# Designing a nanobody against ribosomal protein bL17

A helical aspartate stands out at this site on bL17, a large ribosomal subunit protein from Desulforamulus reducens, with basic residues on one side of it and a proline on the other. All structures and binding effects here come from computation, and none was measured in a laboratory.

Target sequence: MGYRRFGLTTGHRKAMLRNLVTSLFRDERIETTGPRAKDVRSIAEKLVTVAKKGDLAARRQCLEYIYEEDVVRKLFDTIAPQYAERQGGYTRIIKVGYRRGDAAEMVLLELV

Starting nanobody (VHH): EVQLVESGGGLVQAGGSLRLSCVASGITLADGATAWYRQPPGNERDWVATIGFEYIAYADSVKGRFTVSRDNAKNTLYLQMNSLEPEDTATYYCWDNKAQIWGQGTLVTVSS

In silico complex, binder last:
């Protein structure tokens, strides 16, 4: 039983997710497919929880995933401190329509 | 002993200004992100502004009216509040993200 998803490799999927997570923290919103948004949300909220610890070990952990060092600085300087009173729920998914070619559900994933 | 002590609150007329201070002891504010939060009477504590090493951010409700700053030599966080409105009435708290601690708060009352 098996439908291959258009030949994407594990390495390509990991790189795509890392790019999307990096873009989410850089721009505070991204547009992507519903399934991708759910995957990115899971990773991004884990990274916010890590960044809330605020120490050097947490910063190093985020640097292992997020490509851009200045985006990690933004995460620690302003994004994570906004959520001191919140446990989870740092993002939201908003349906924005369907992509014309393949009718993929498109969503906006943004920081709350 | 690690503590944050806010001061500068008081009664002010709408349109007025106040400057709040938060003096830290036992920690160095410049080592991480520090933030102002506020708790309106009978409501939850809301984020106001954060200053980190490189980035500063404000809640939409105070942008353009409030300015956060930090004097590293005095280990002190400031909040300059201009054009105050009755809706700004709250207890204002200092938060240090690295140490994960709150100050005791300072009450600001804005009368019409």

Numbering is sequential along each chain, not by an antibody scheme. The aspartate is target D77, which meets the nanobody's CDR2, while framework and CDR3 residues cover target P81 to E85. Each mutant is built on and compared with the current lead, initially the starting nanobody. Swaps always refer to the binder.

## 1. E54R

Binder E54, in CDR2, forms a salt bridge with target R73 and hydrogen-bonds to target D77 through its backbone. Arginine here is predicted to diminish binding sharply, so it is dropped. No reliable pose emerges. The charge reversal probably replaces attraction to R73 with repulsion.

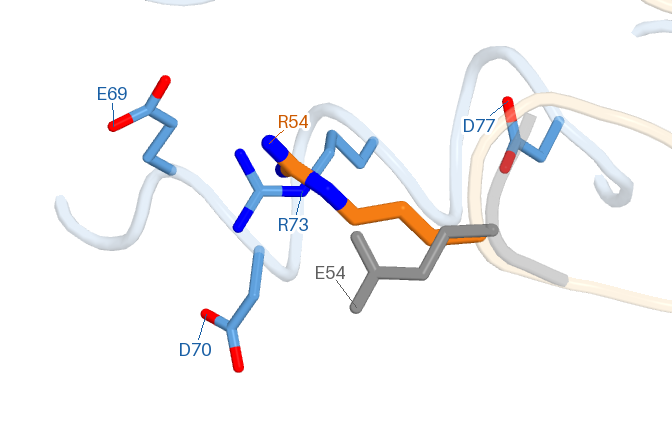
E54R near target R73 and D77, with the old side chain gray, the new one orange and target residues blue. These views use one predicted model apiece and draw its polar contacts as dashes; the text follows the consensus of the predictions, so the two can differ.

## 2. T50W + E54R + N97R

The charge reversal is joined by swaps at T50 in CDR2, which rests against target T78 and P81, and N97 in CDR3, which also contacts P81. Predicted binding is far weaker, and the lead stands. The complex cannot be placed with confidence. E54R is damaging enough alone that the other swaps cannot be judged.

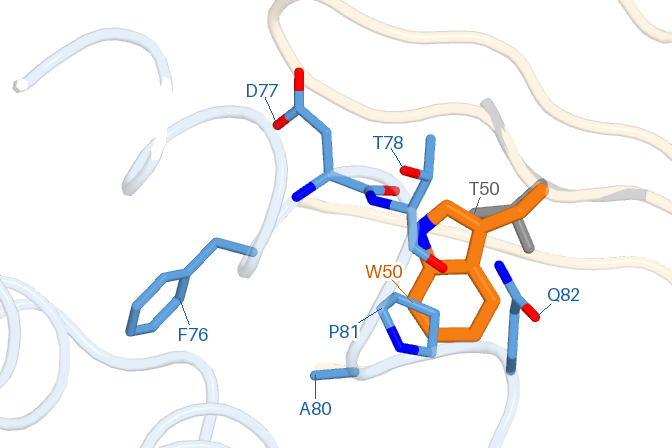
T50W beside target D77, T78 and P81.

## 3. A33W

The methyl group of binder A33, in CDR1, lies against target D77 and P81. With tryptophan, the modelled interface deteriorates badly, and alanine stays. No dependable pose is found, likely because the indole ring needs more room than this spot offers.

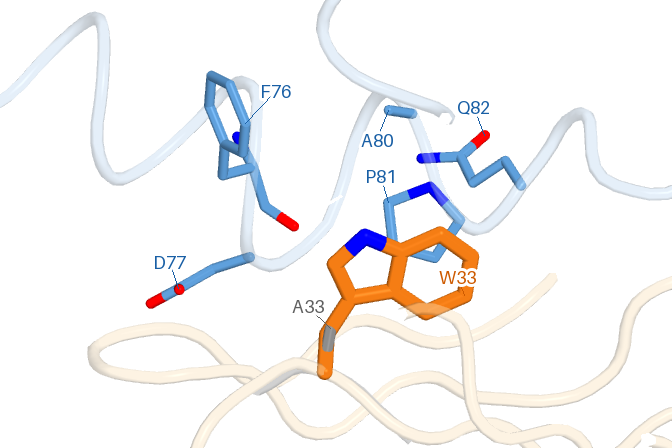
A33W near target D77, A80 and P81.

## 4. F53K

Binder F53, in CDR2, engages target D77 only through a backbone hydrogen bond. Lysine is predicted to boost binding, and this mutant becomes the current lead. The backbone bond persists, and binder E54 now also packs against target R73. A positive charge near D77 may help, though the lysine forms no salt bridge.

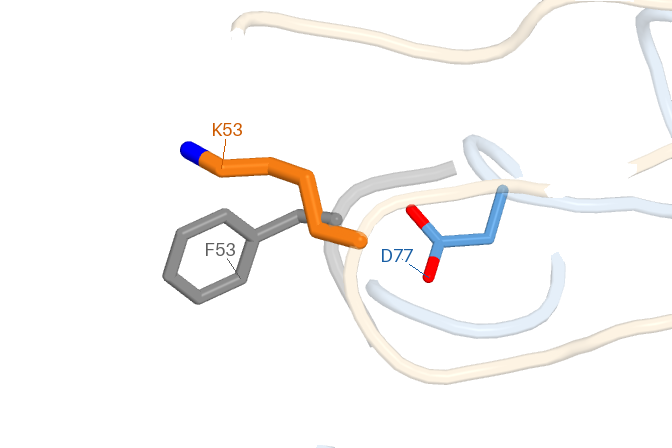
F53K next to target D77.

## 5. T50R + K53Y + A57V

In CDR2, T50 contacts target T78 and P81, K53 bonds to target D77 through its backbone, and A57 sits against T78. Together the swaps make predicted binding much weaker, and none is kept. The pose is unresolved. Larger side chains at 50 and 57 could crowd the target helix, but no swap is isolated.

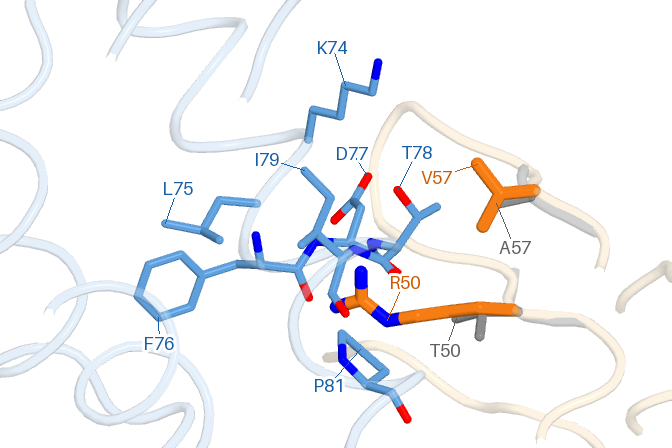
T50R and A57V along target K74, D77, T78 and P81.

## 6. N97L

Binder N97 lies against target P81. The modelled interface deteriorates severely with leucine, leaving the lead unchanged. There is no trustworthy pose to inspect. Leucine is similar in size but cannot hydrogen-bond through its side chain, which suggests that the amide matters.

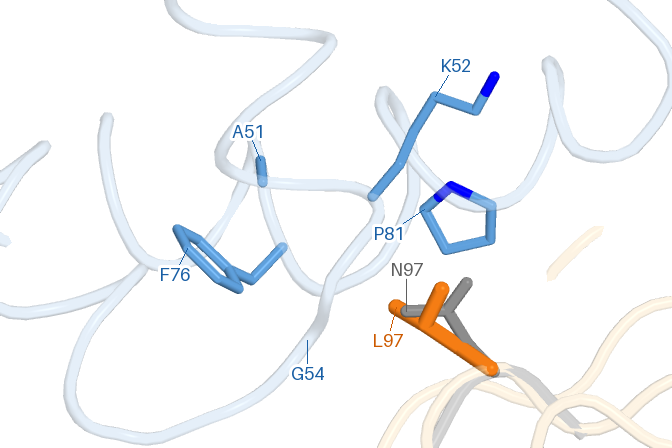
N97L near target A51, K52 and P81.

## 7. I51K + E54Q + Q100H

Binder I51, in CDR2, only grazes target D77, while E54 pairs with target R73. Q100, in CDR3, hydrogen-bonds to the backbone of target K52. This combination is predicted to diminish binding greatly and is set aside. Its placement is uncertain. Losing the charge at 54 is a plausible cause, as is a lysine at 51, which usually faces the nanobody's core.

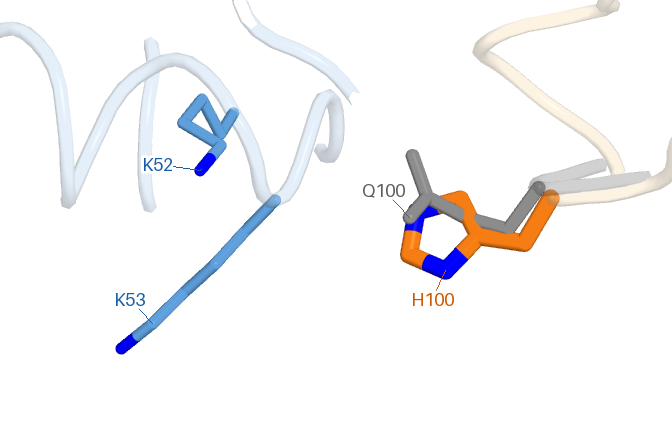
Q100H beside target K52 and K53.

## 8. T50A

Binder T50 touches target T78 and P81. Trimming it to alanine makes predicted binding stronger, and the mutant takes over as the current lead. A50 still meets T78, but both it and binder A33 lose contact with P81. Lost contacts do not explain a gain, although a smaller side chain may let the helix sit more comfortably.

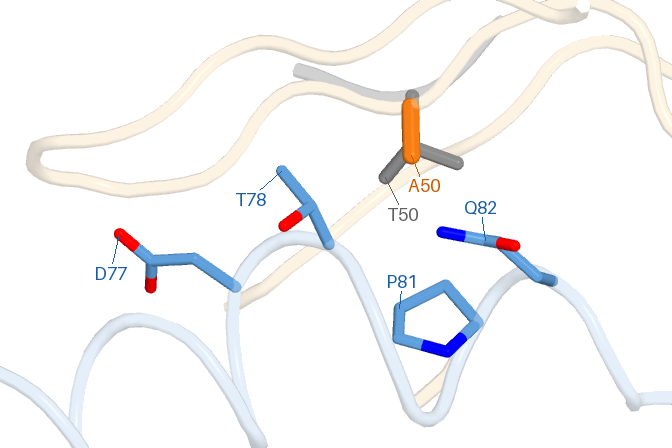
T50A facing target T78 and P81.

## 9. K98T

Binder K98, in CDR3, just brushes target G54. Predicted binding is essentially unchanged with threonine, so the lead keeps lysine. T98 makes only glancing contact with target K53 and G54, suggesting that this edge position contributes little.

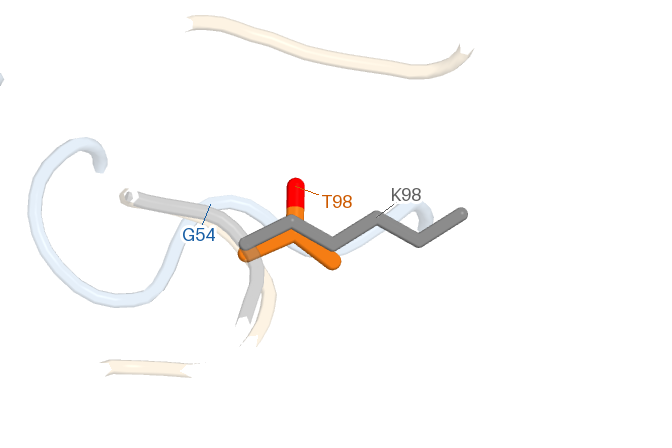
K98T near target G54.

## 10. N97L

This swap returns on a lead that now carries A50, with binder N97 still against target P81. Once again predicted binding is far weaker, and asparagine is retained. No convincing pose appears, so the apparent need for the amide holds in both backgrounds.

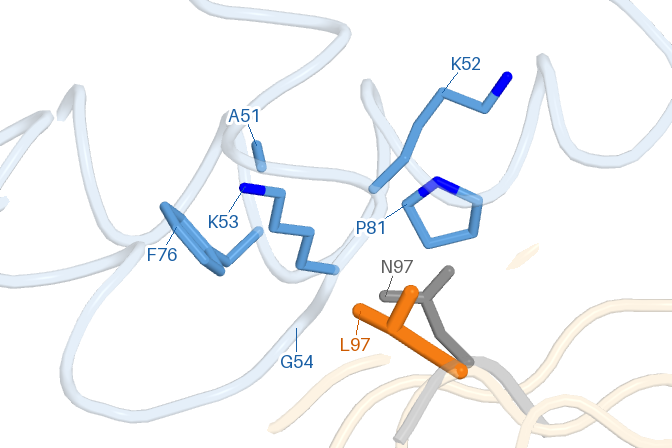
N97L among target A51, K52, F76 and P81.

## 11. Y55K

Binder Y55, in CDR2, spreads across target R73, K74 and D77, and its backbone hydrogen-bonds to D77. Lysine is predicted to diminish binding heavily and is not adopted. The mutant has no well-defined pose. It probably suffers both from losing the flat ring and from placing a positive charge beside basic residues.

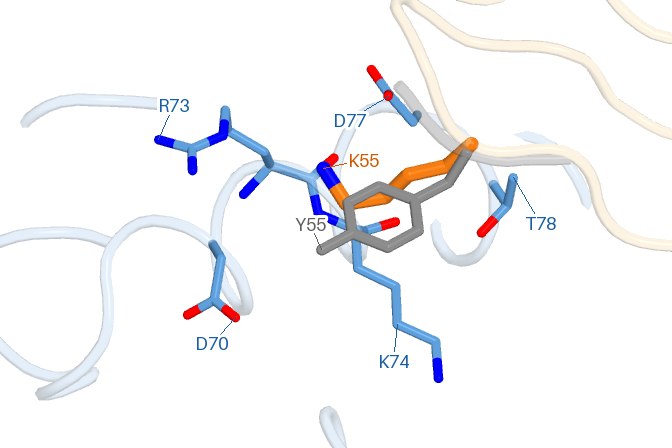
Y55K near target R73, K74 and D77.

## 12. A50S + Y55F + Q100P

Binder A50 meets target T78, Y55 covers target R73, K74 and D77, and Q100 bonds to the backbone of target K52. The modelled interface deteriorates steeply, so the lead stays. No pose can be trusted. Proline may distort CDR3, or the hydroxyl removed at 55 or added at 50 may matter, but these effects cannot be separated.

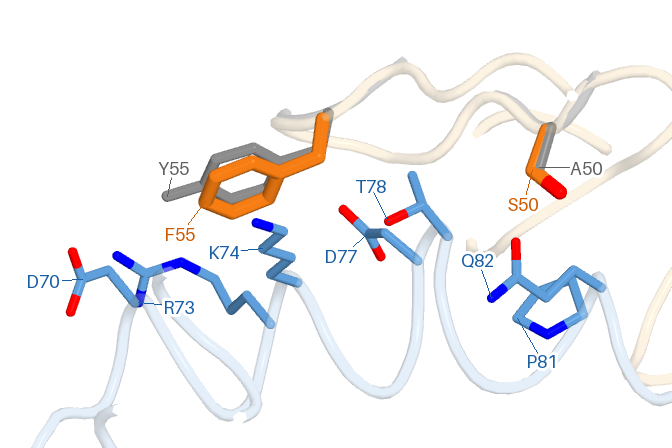
Y55F and A50S along target R73, K74, D77 and T78.

## 13. E54I

In the current lead, binder E54 both packs against target R73 and forms a salt bridge with it. Isoleucine leaves predicted binding much weaker and is discarded. The binding mode is again uncertain. Since a neutral residue fares badly too, the attraction to R73 itself seems important.

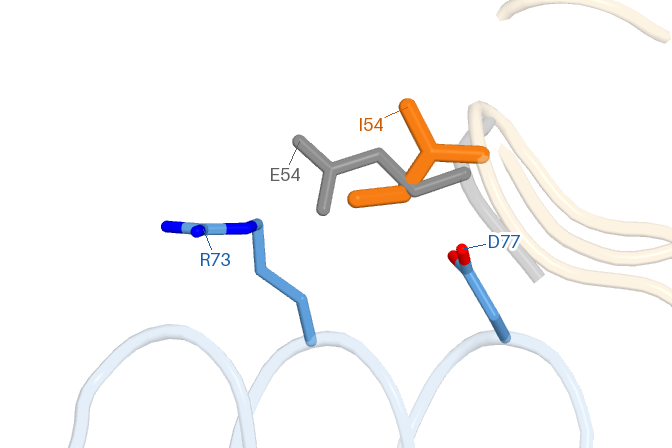
E54I beside target R73 and D77.

## 14. G52S

Binder G52, in CDR2, has only marginal contact with target D77. Serine is predicted to diminish binding drastically, so glycine remains. No credible pose results, and so slight a contact does not explain the loss. Glycine may allow the close approach or loop shape that lets binder residues 53 to 55 bond to D77.

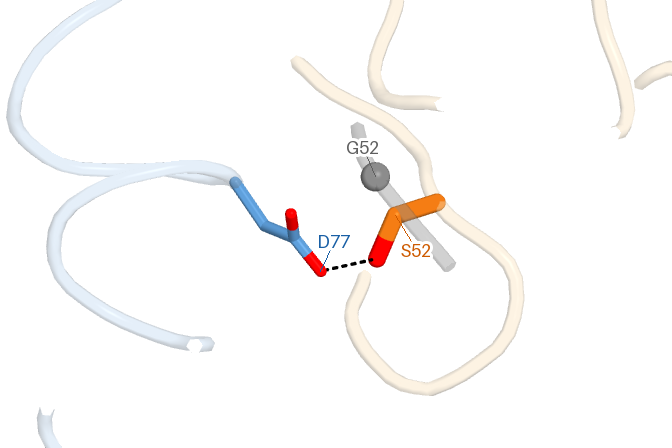
G52S next to target D77.

## 15. Y55R

Arginine replaces the binder tyrosine that lies over target R73, K74 and D77. The modelled interface deteriorates greatly, and the lead is unchanged. R55 retains contact with K74 alone, and the backbone bond to D77 is gone. As with lysine, a flexible cation seems a poor substitute for a ring on this basic patch.

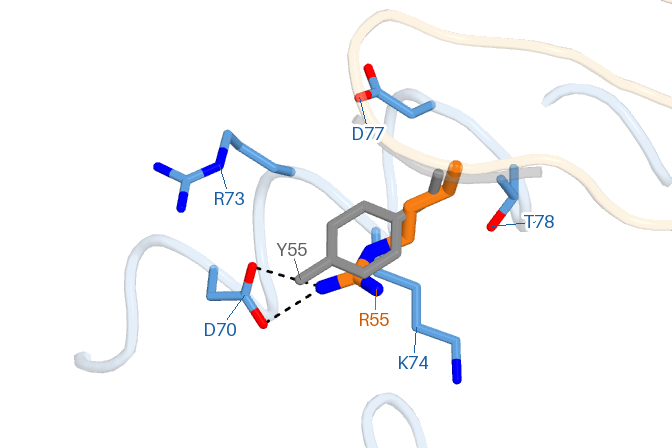
Y55R near target R73, K74 and D77.

## 16. K53F + I56Y + Q100H

Binder K53, which bonds through its backbone to target D77, reverts to phenylalanine. I56, in CDR2, skims target T78, and Q100 bonds to the backbone of target K52. The modelled interface improves, and all three swaps enter the current lead.

F53 keeps the backbone bond, Y56 hardly reaches T78, and binder A50 loses its T78 contact. H100 preserves the K52 bond and adds packing against target K53. That may help, but no swap can be credited alone, and Q100H also appears in the much poorer mutant 7.

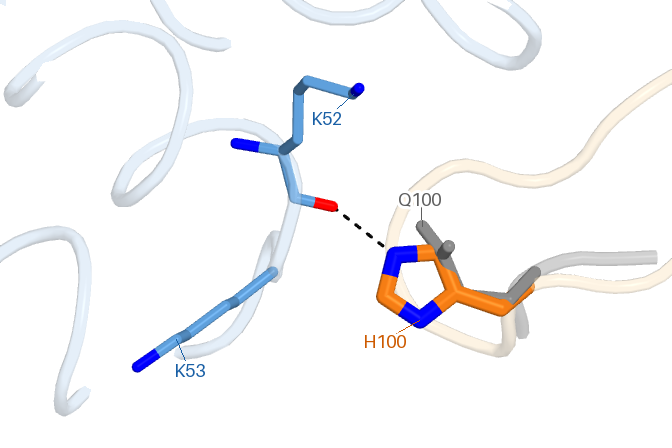
Q100H alongside target K52 and K53.

## The best design

Mutant 16 is the best overall, with a confidently modelled interface and far stronger predicted binding than the start. Its net swaps are T50A + I56Y + Q100H.

Final sequence: EVQLVESGGGLVQAGGSLRLSCVASGITLADGATAWYRQPPGNERDWVAAIGFEYYAYADSVKGRFTVSRDNAKNTLYLQMNSLEPEDTATYYCWDNKAHIWGQGTLVTVSS

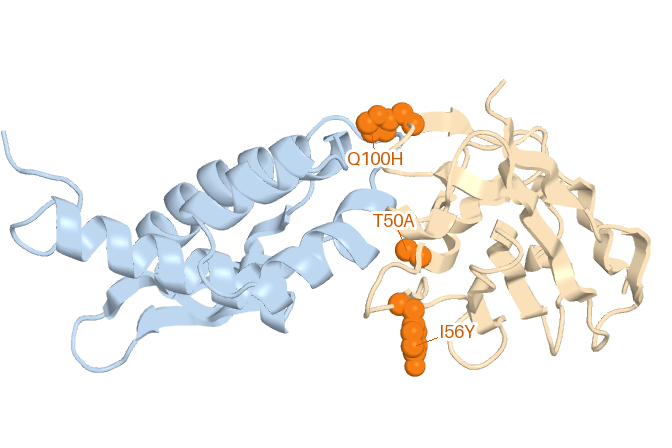
The final complex, with the target pale blue, the binder pale orange and side chains that differ from the start as orange spheres.

## What this target wants

The predictions favor a CDR2 whose backbone at 53 to 55 hydrogen-bonds to target D77. Keep glutamate at 54 to pair with target R73, and tyrosine at 55 to cover target R73, K74 and D77. Position 53 accepts phenylalanine or lysine. Small residues are favored nearby, namely binder A33, A50 and G52.

In CDR3, the models favor asparagine at 97, which in the final design contacts target P81 and bonds to the backbone of target A51. Histidine or glutamine at 100 can bond to the backbone of target K52.

The remaining contacts come largely from residues that were never varied. Binder Y37 bonds to the backbone of target P81, Q82 and A84, and binder R45 forms a salt bridge with target E85. Binder W47, W95 and W102 pack along the same stretch.

The predictions argue against losing the acid at 54, a positive charge at 55, bulk at 33, leucine at 97 and even a small serine at 52.